# Minibinder designs against a *Strongyloides stercoralis* transthyretin-like family-containing protein

Target sequence: MLLYKIIIIYLFFIFKITNAFFRRRYAIGVTGRFYCYGEPDNNVQVQLCRKNWRGKLITIGTERSDTYGNFELVGTKSLFTKMRPILKIIHYCDERNFRCHNVAFLPISKKAIYRGRRVKGLFNFGVVEILTLKDQKRVCISRRSFSRRRRQGKAE

Starting binder: DEELELVELLIEIVKKLIKKAKKKIKKMIKKADENGDDDDDLDDEIGMMMKVYRMLVKQYRYLQAVKEEIERRERQQ

Here is the predicted structure of the unmutated complex.
């Protein structure tokens, strides 16, 4: 009796380990409309990101809002690990300093994540008033940073 | 008796696999840090090996509990 249970659990364990060595293809699709002070915001950059094992954000796709504030973004990625997507929003809503932008994040619903190469639809965030997004971070370019335009950097 | 021998063999196998996984993860992290860039494929592979490591540790704990139960039952004979 106990020997039989040991064997079954070990076989199940082997099966789970084996599955960890196969990449799974994910497709993610989102759409929405950005507002700033109740008006469409056409100056929003939207990045589809995933969290890696260290928690760092890796960009899968990038789009900008259109004249009506709308965006559509579809991204695909093959991963060994679980897909942990998040939407990164880069905007200038209520920003008076041309050297600065603001960054906000929107969680992505599991409904937006599909297995395979293609999405079956786009998850609609609806109207997103940028001013209501929590935990925004302001990022500014210093004069020193700006003058180092010609550096021998690594490409991202 | 056969059960205990099997469990002890499985414990040793899983223990060796844990050591190999730790060593590989350490090498992969070192390579990622030395490259100084965002190698998304290497990062995903590290995440995979971390998952495998956690699964192995969980199995090791399970097998230790099974061994203790078998030893308890044999003491009652």
């Amino acid at each position: 009796m106990l020997l039989y249970k040991i064997i079954i659990i070990y076989l199940f364990f082997i099966f789970k380990i084996t599955n960890a060595f196969f990449r799974r293809r994910y497709a993610i699709g989102v759409t929405g409309r950005f507002y700033c002070y109740g008006e469409p915001d056409n100056n929003v950059q939207v990045q589809l990101c995933r969290k890696n094992w260290r928690g760092k954000l890796i960009t899968i796709g990038t789009e900008r809002s259109d004249t009506y504030g709308n965006f559509e973004l579809v991204g695909t990625k093959s991963l060994f690990t679980k897909m942990r997507p998040i939407l990164k929003i880069i905007h200038y809503c209520d920003e008076r300093n041309f050297r600065c932008h603001n960054v906000a994040f929107l969680p992505i619903s599991k409904k937006a994540i599909y297995r395979g190469r293609r999405v079956k639809g786009l998850f609609n965030f609806g109207v997103v008033e940028i001013l209501t997004l929590k935990d925004q971070k302001r990022v500014c370019i210093s004069r020193r940073s700006f003058s180092r335009r010609r550096r021998q950097g690594k490409a991202e | 008796d056969e059960e205990l021998e099997l469990v002890e063999l499985l414990i040793e196998i899983v223990k060796k696999l844990i050591k190999k996984a730790k060593k590989k993860i350490k090498k992969m992290i070192k390579k990622a840090d030395e490259n100084g860039d965002d190698d998304d494929d290497l990062d995903d592979e590290i995440g995979m090996m971390m998952k495998v490591y956690r699964m192995l540790v969980k199995q090791y704990r399970y097998l230790q509990a099974v061994k203790e139960e078998i030893e308890r039952r044999e003491r009652q004979q």

All structures and changes in binding described here were computed by a model, not measured.

## 1. Asp33Asn

The binder was altered by Asp33Asn, and its predicted grip stayed about the same. In the binder's first helix, Asp33 had only grazed the target's Arg54, and Asn33 found no steady partner. The charge seemed dispensable here, perhaps because binder Asp43 now paired with Arg54. The starting design remained the incumbent.

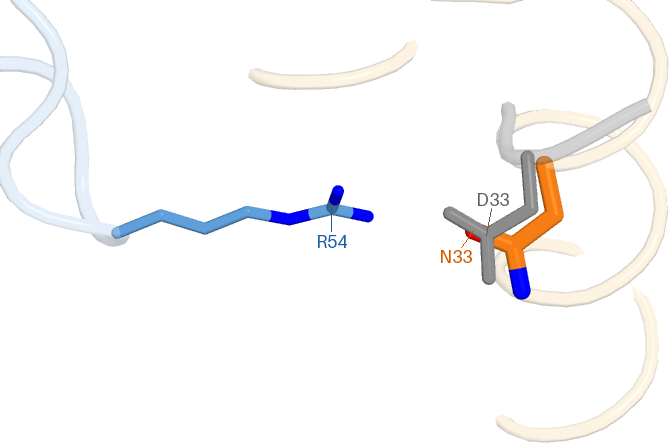
Asp33Asn beside target Arg54, with the old side chain in gray, the new one in orange and target residues in blue. Dashes in these pictures mark polar contacts in a single prediction; the description keeps to bonds found in a majority of the models.

## 2. Glu3Lys, Asp40Pro, Met48Ile

The design bearing Glu3Lys, Asp40Pro and Met48Ile fell far behind the incumbent in predicted binding and was dropped. In the first helix, Glu3 had lain against target Leu2 and Leu3, hydrogen-bonding to Leu3's backbone. In the second, Asp40 had formed salt bridges with target Arg50 and Lys77, and Met48 had nestled against target Ala20, Phe21 and Phe80. The model could not place the variant reliably, so no swap could be singled out.

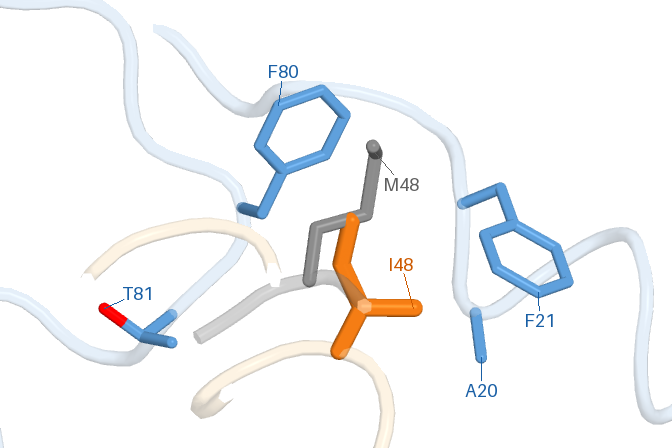
Met48Ile with target Ala20, Phe21, Phe80 and Thr81.

## 3. Asp44Leu, Met48Val, Gln59Phe

When Asp44Leu, Met48Val and Gln59Phe went into the second helix, predicted affinity fell steeply, and the incumbent stayed. No trustworthy complex emerged. Asp44 had hydrogen-bonded to the target's loop at Phe80 and Thr81, which a leucine side chain cannot do. Valine might not reach the nonpolar patch that Met48 had covered, while Gln59 had rested on target Phe13. Any of the three could have been responsible.

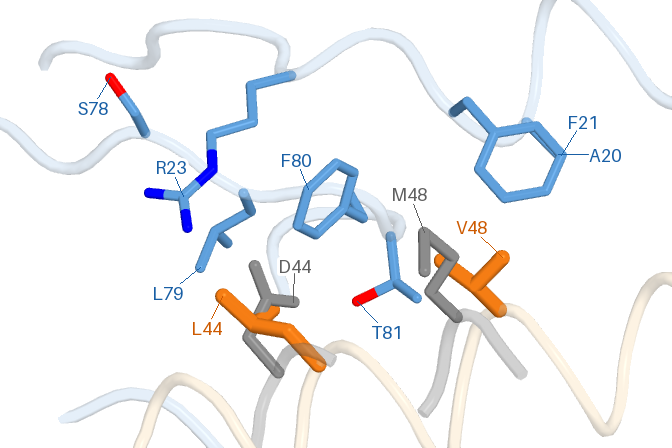
Asp44Leu and Met48Val near target Ala20, Phe21, Arg23, Leu79, Phe80 and Thr81.

## 4. Leu6Phe

With Leu6Phe introduced, the computed verdict was essentially no change. Leu6, in the first helix, had touched target Leu3, and the larger ring also reached target Ile6 and Ile7. This nonpolar surface evidently had room for more bulk, but the added contact brought no clear benefit, and the swap was not kept.

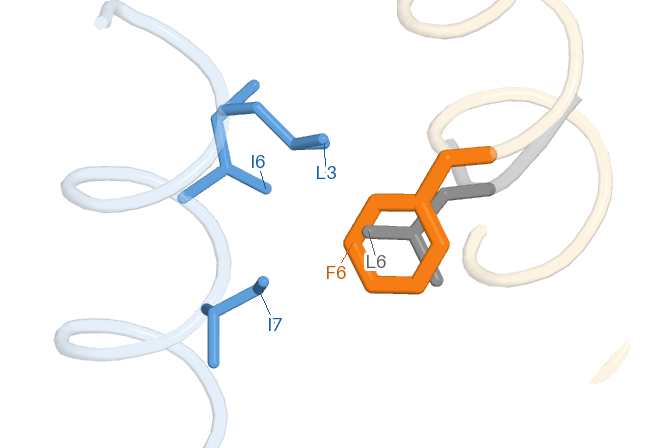
Leu6Phe against target Leu3, Ile6 and Ile7.

## 5. Asp40Glu, Met48Ile

The second helix was altered by Asp40Glu and Met48Ile, and the modelled grip loosened drastically. The binder's placement became uncertain, and the incumbent stood. Glutamate preserved the charge that had paired with target Arg50 and Lys77, so suspicion fell more on position 48. Isoleucine and valine both branch near the backbone and may have fitted between the target's phenylalanines less well than flexible methionine, though neither was tested alone.

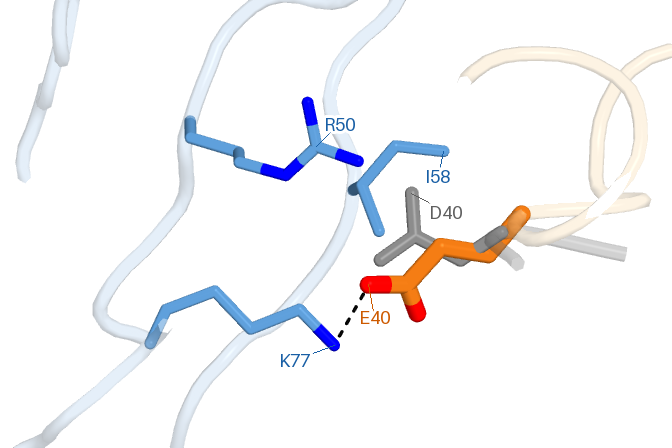
Asp40Glu near target Arg50, Ile58 and Lys77.

## 6. Asp40Trp, Gln59Tyr

The binder bearing Asp40Trp and Gln59Tyr was predicted to perform like the incumbent and was not retained. Trp40 gave up both salt bridges but kept contact with target Ile58. Further along the second helix, Tyr59 met target Tyr10 as well as Phe13. A loss and a gain may have cancelled, but the complex survived without an acid at 40, which added to the suspicion about position 48.

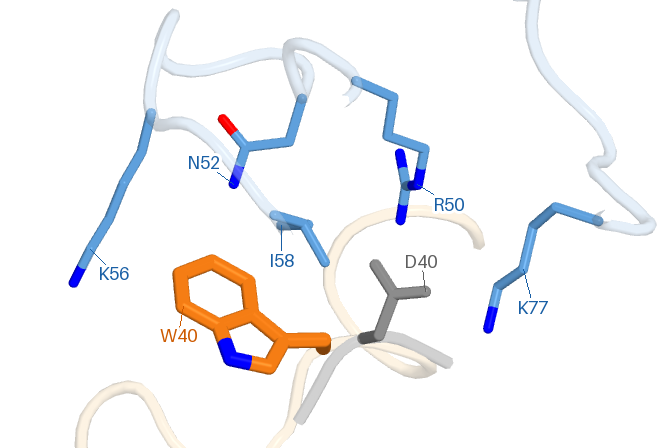
Asp40Trp among target Arg50, Asn52, Lys56, Ile58 and Lys77.

## 7. Ile46Leu, Gly47Ser

When Ile46Leu and Gly47Ser were put into the second helix, expected affinity fell, and both were discarded. Ile46 had leaned on Trp53 in a target loop, whereas Leu46 merely skimmed target Arg54. Ser47 met Trp53 more closely than glycine had. A small polar group was plausibly a poor substitute for isoleucine against that ring, although the two effects were not separated.

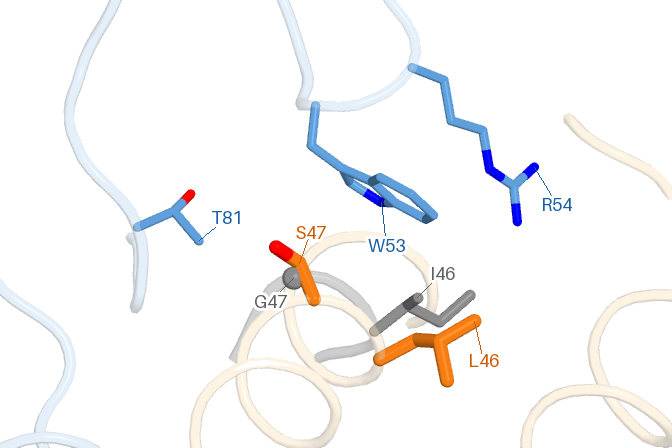
Ile46Leu and Gly47Ser near target Trp53, Arg54 and Thr81.

## 8. Gln59Leu

With Gln59Leu introduced, the predicted verdict was improvement, and this design became the incumbent. Gln59 had touched only target Phe13, while leucine reached from the second helix to both Tyr10 and Phe13. Nearby, binder Val52 and Leu56 settled against target Ile17, and binder Lys58 replaced Leu56 on Phe13. Exchanging an amide for hydrocarbon probably suited this greasy face of the target's helix.

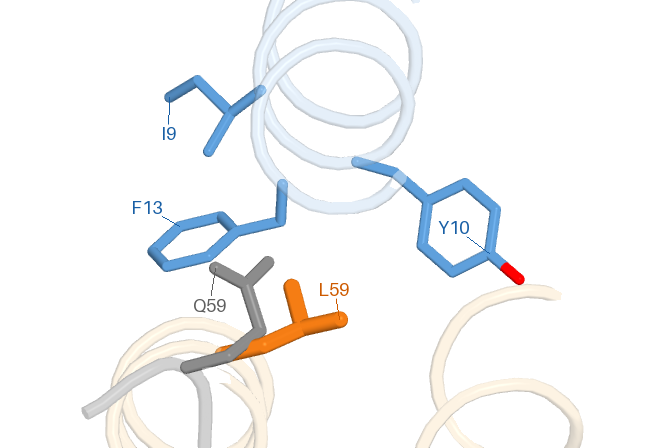
Gln59Leu facing target Ile9, Tyr10 and Phe13.

## 9. Glu3Ala, Leu10Phe, Tyr62Gln

The binder was altered by Glu3Ala, Leu10Phe and Tyr62Gln, and its predicted grip tightened. All three were carried forward. In the first helix, Ala3 lost the hydrogen bond to the backbone of target Leu3, while Phe10 added target Ile6 to leucine's contact with Tyr10. In the second, Gln62 lay against target Phe13, and binder Leu59 took over Tyr62's contact with target Ile9. Broader nonpolar coverage was a plausible cause, but the credit belonged to the set.

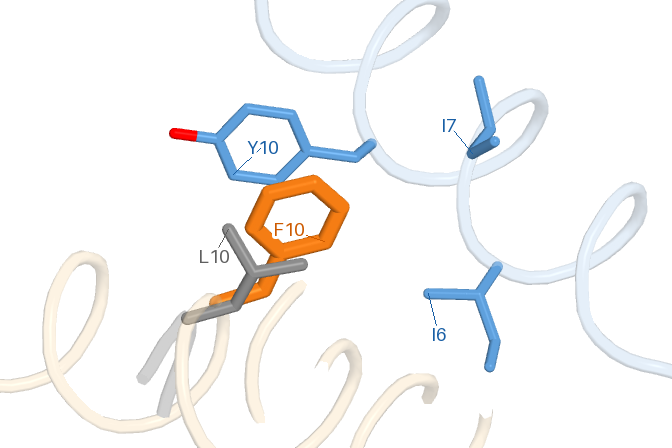
Leu10Phe beside target Ile6, Ile7 and Tyr10.

## 10. Asp43Gly, Met55Ser

The design bearing Asp43Gly and Met55Ser underperformed the incumbent in the prediction and was set aside. Asp43 had hydrogen-bonded to target Asn52 and Trp53, but glycine hardly met Trp53. Met55 had spanned target Lys16 and Ile17, and the shorter serine reached only Ile17. Either loss could have mattered, as could glycine's tendency to loosen the second helix.

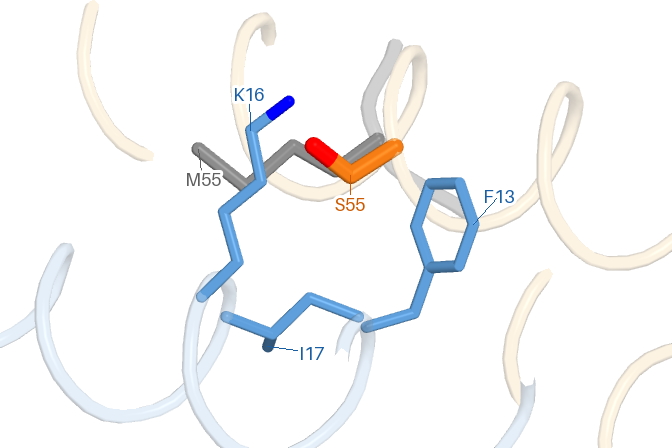
Met55Ser near target Phe13, Lys16 and Ile17.

## 11. Phe10Asn

When Phe10Asn was put into the first helix, computed affinity fell, so phenylalanine stayed. Asn10 still touched target Tyr10 and gained a hydrogen bond to it, but lost target Ile6. Binder Leu6 also came away from target Leu3, Ile6 and Ile7. The new bond apparently could not repay the lost nonpolar packing.

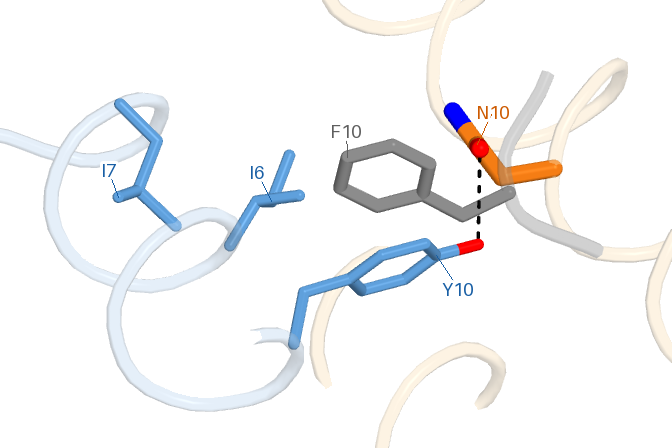
Phe10Asn with target Ile6, Ile7 and Tyr10.

## 12. Asp44Ile, Val66Ile

With Asp44Ile and Val66Ile introduced into the second helix, the predicted verdict was severe impairment, and neither was kept. The model found no convincing arrangement of the complex. Val66 had rested on target Ile6, and isoleucine was a modest enlargement. Removing Asp44's hydrogen bonds to the target's Phe80–Thr81 loop looked the likelier cause, echoing design 3, although both designs carried other swaps.

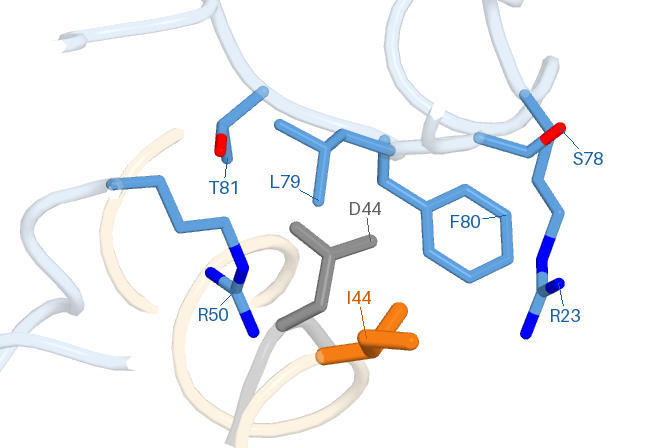
Asp44Ile among target Arg23, Arg50, Leu79, Phe80 and Thr81.

## 13. Leu59Gln

The binder was altered by Leu59Gln, restoring the starting residue, and its expected grip loosened greatly. Leu59 had covered target Ile9, Tyr10 and Phe13, whereas glutamine held only Phe13. Binder Val52 and Leu56 also withdrew from target Ile17. The penalty may have been so large because binder Tyr62 was no longer there to cover Ile9. Leucine was retained.

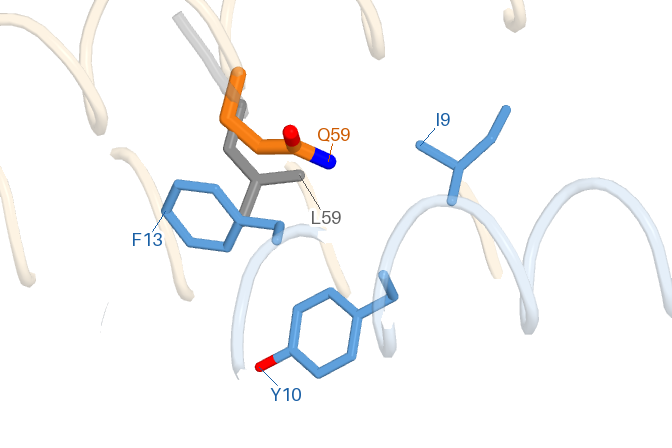
Leu59Gln opposite target Ile9, Tyr10 and Phe13.

## 14. Ile13Arg, Ala32Tyr

The binder bearing Ile13Arg and Ala32Tyr, both in the first helix, was predicted to outperform the incumbent and replaced it. Arg13, like isoleucine, only brushed target Tyr10. Ala32 had scarcely reached target Arg54, but Tyr32 lay against target Trp53, a natural partner for an aromatic ring. Binder Asp43 and Asp44 gained salt bridges to target Arg50 and Arg23 respectively, though Asp44 lost its bonds to Thr81. Tyrosine offered the more visible explanation, but was not tested alone.

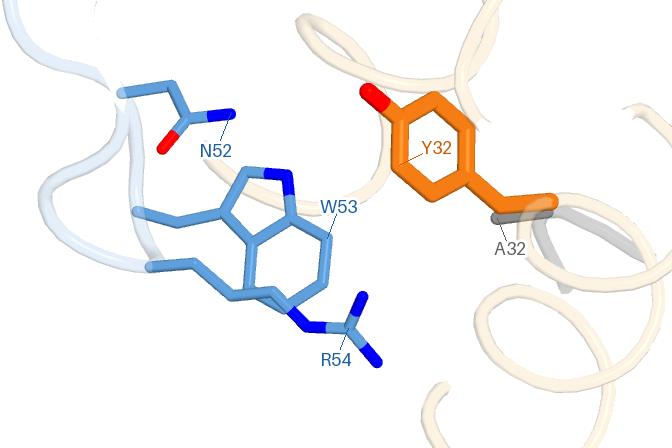
Ala32Tyr beside target Asn52, Trp53 and Arg54.

## 15. Ile70Val

When Ile70Val was put into the binder, predicted affinity roughly held, and the incumbent stayed. Late in the second helix, Ile70 had been in marginal contact with target Leu2 and Ile6, and valine settled against Leu2. This edge of the interface appeared to accept either nonpolar residue.

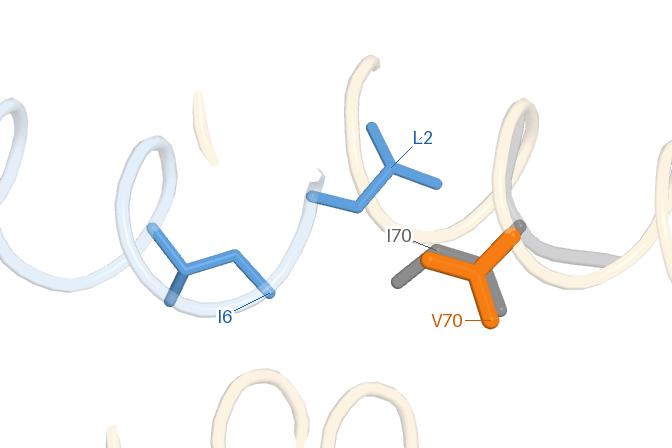
Ile70Val near target Leu2 and Ile6.

## 16. Glu2Gln, Phe10Met, Glu45Ile

With Glu2Gln, Phe10Met and Glu45Ile introduced, the modelled verdict was impairment, and the swaps were rejected. Binder positions 2 and 45 had only faint contacts, with target Leu3 and Phe80 respectively, and gained nothing. Met10 kept target Ile6 and Tyr10, but binder Leu6 lost target Leu3 and Ile7, and binder Leu59 lost target Ile9. The ring at 10 may have supported neighbouring packing, although the two lost charges could also have contributed.

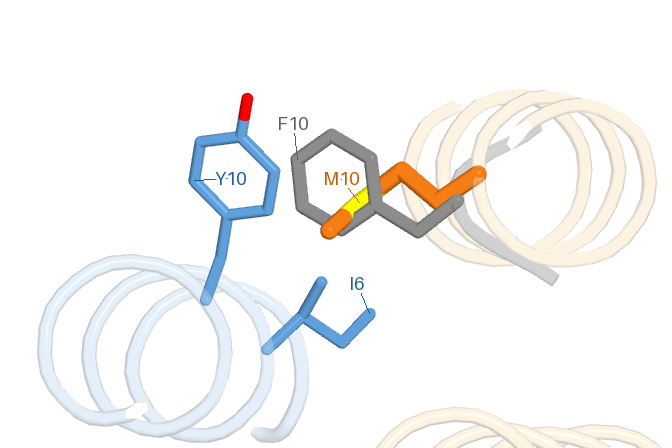
Phe10Met against target Ile6 and Tyr10.

## The final design

Design 14 was the best overall, carrying Glu3Ala, Leu10Phe, Ile13Arg, Ala32Tyr, Gln59Leu and Tyr62Gln. It was predicted to bind far better than the starting design, with a confidently modelled interface.

Final binder: DEALELVELFIERVKKLIKKAKKKIKKMIKKYDENGDDDDDLDDEIGMMMKVYRMLVKLYRQLQAVKEEIERRERQQ

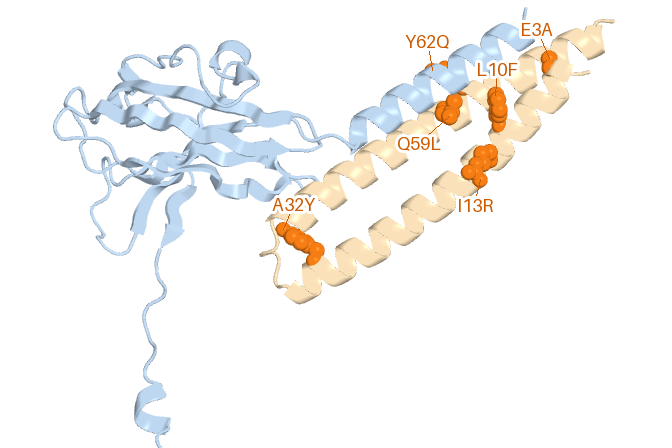
The whole final complex, with the target in pale blue, the binder in pale orange and side chains that differ from the start as orange spheres.

## What the predictions favored

Above all, the predictions favored nonpolar coverage of the target's helical face from Leu3 to Phe21. The firmest evidence was for leucine at binder position 59, against target Ile9, Tyr10 and Phe13, and phenylalanine at 10, against target Ile6 and Tyr10. An amide side chain at either position weakened predicted binding. Binder Leu6, Val52, Met55 and Leu56 extended this surface.

At the target's loops, the favored design surrounded Trp53 with binder Ile29, Tyr32, Ile46 and Met50, and set Met48 against target Ala20, Phe21 and Phe80. Binder Asp43 and Asp44 supplied hydrogen bonds and salt bridges to the target's arginines. Support for these positions came from modelled contacts and combined swaps, so it was less certain.

The swaps to treat most warily were isoleucine or valine at 48 and nonpolar residues at 44, since every design containing one lost its reliable placement. Trimming positions 43 and 55 together, or changing 46 and 47 together, also lowered predicted binding. The swaps tried at binder positions 6, 33 and 70 made little difference.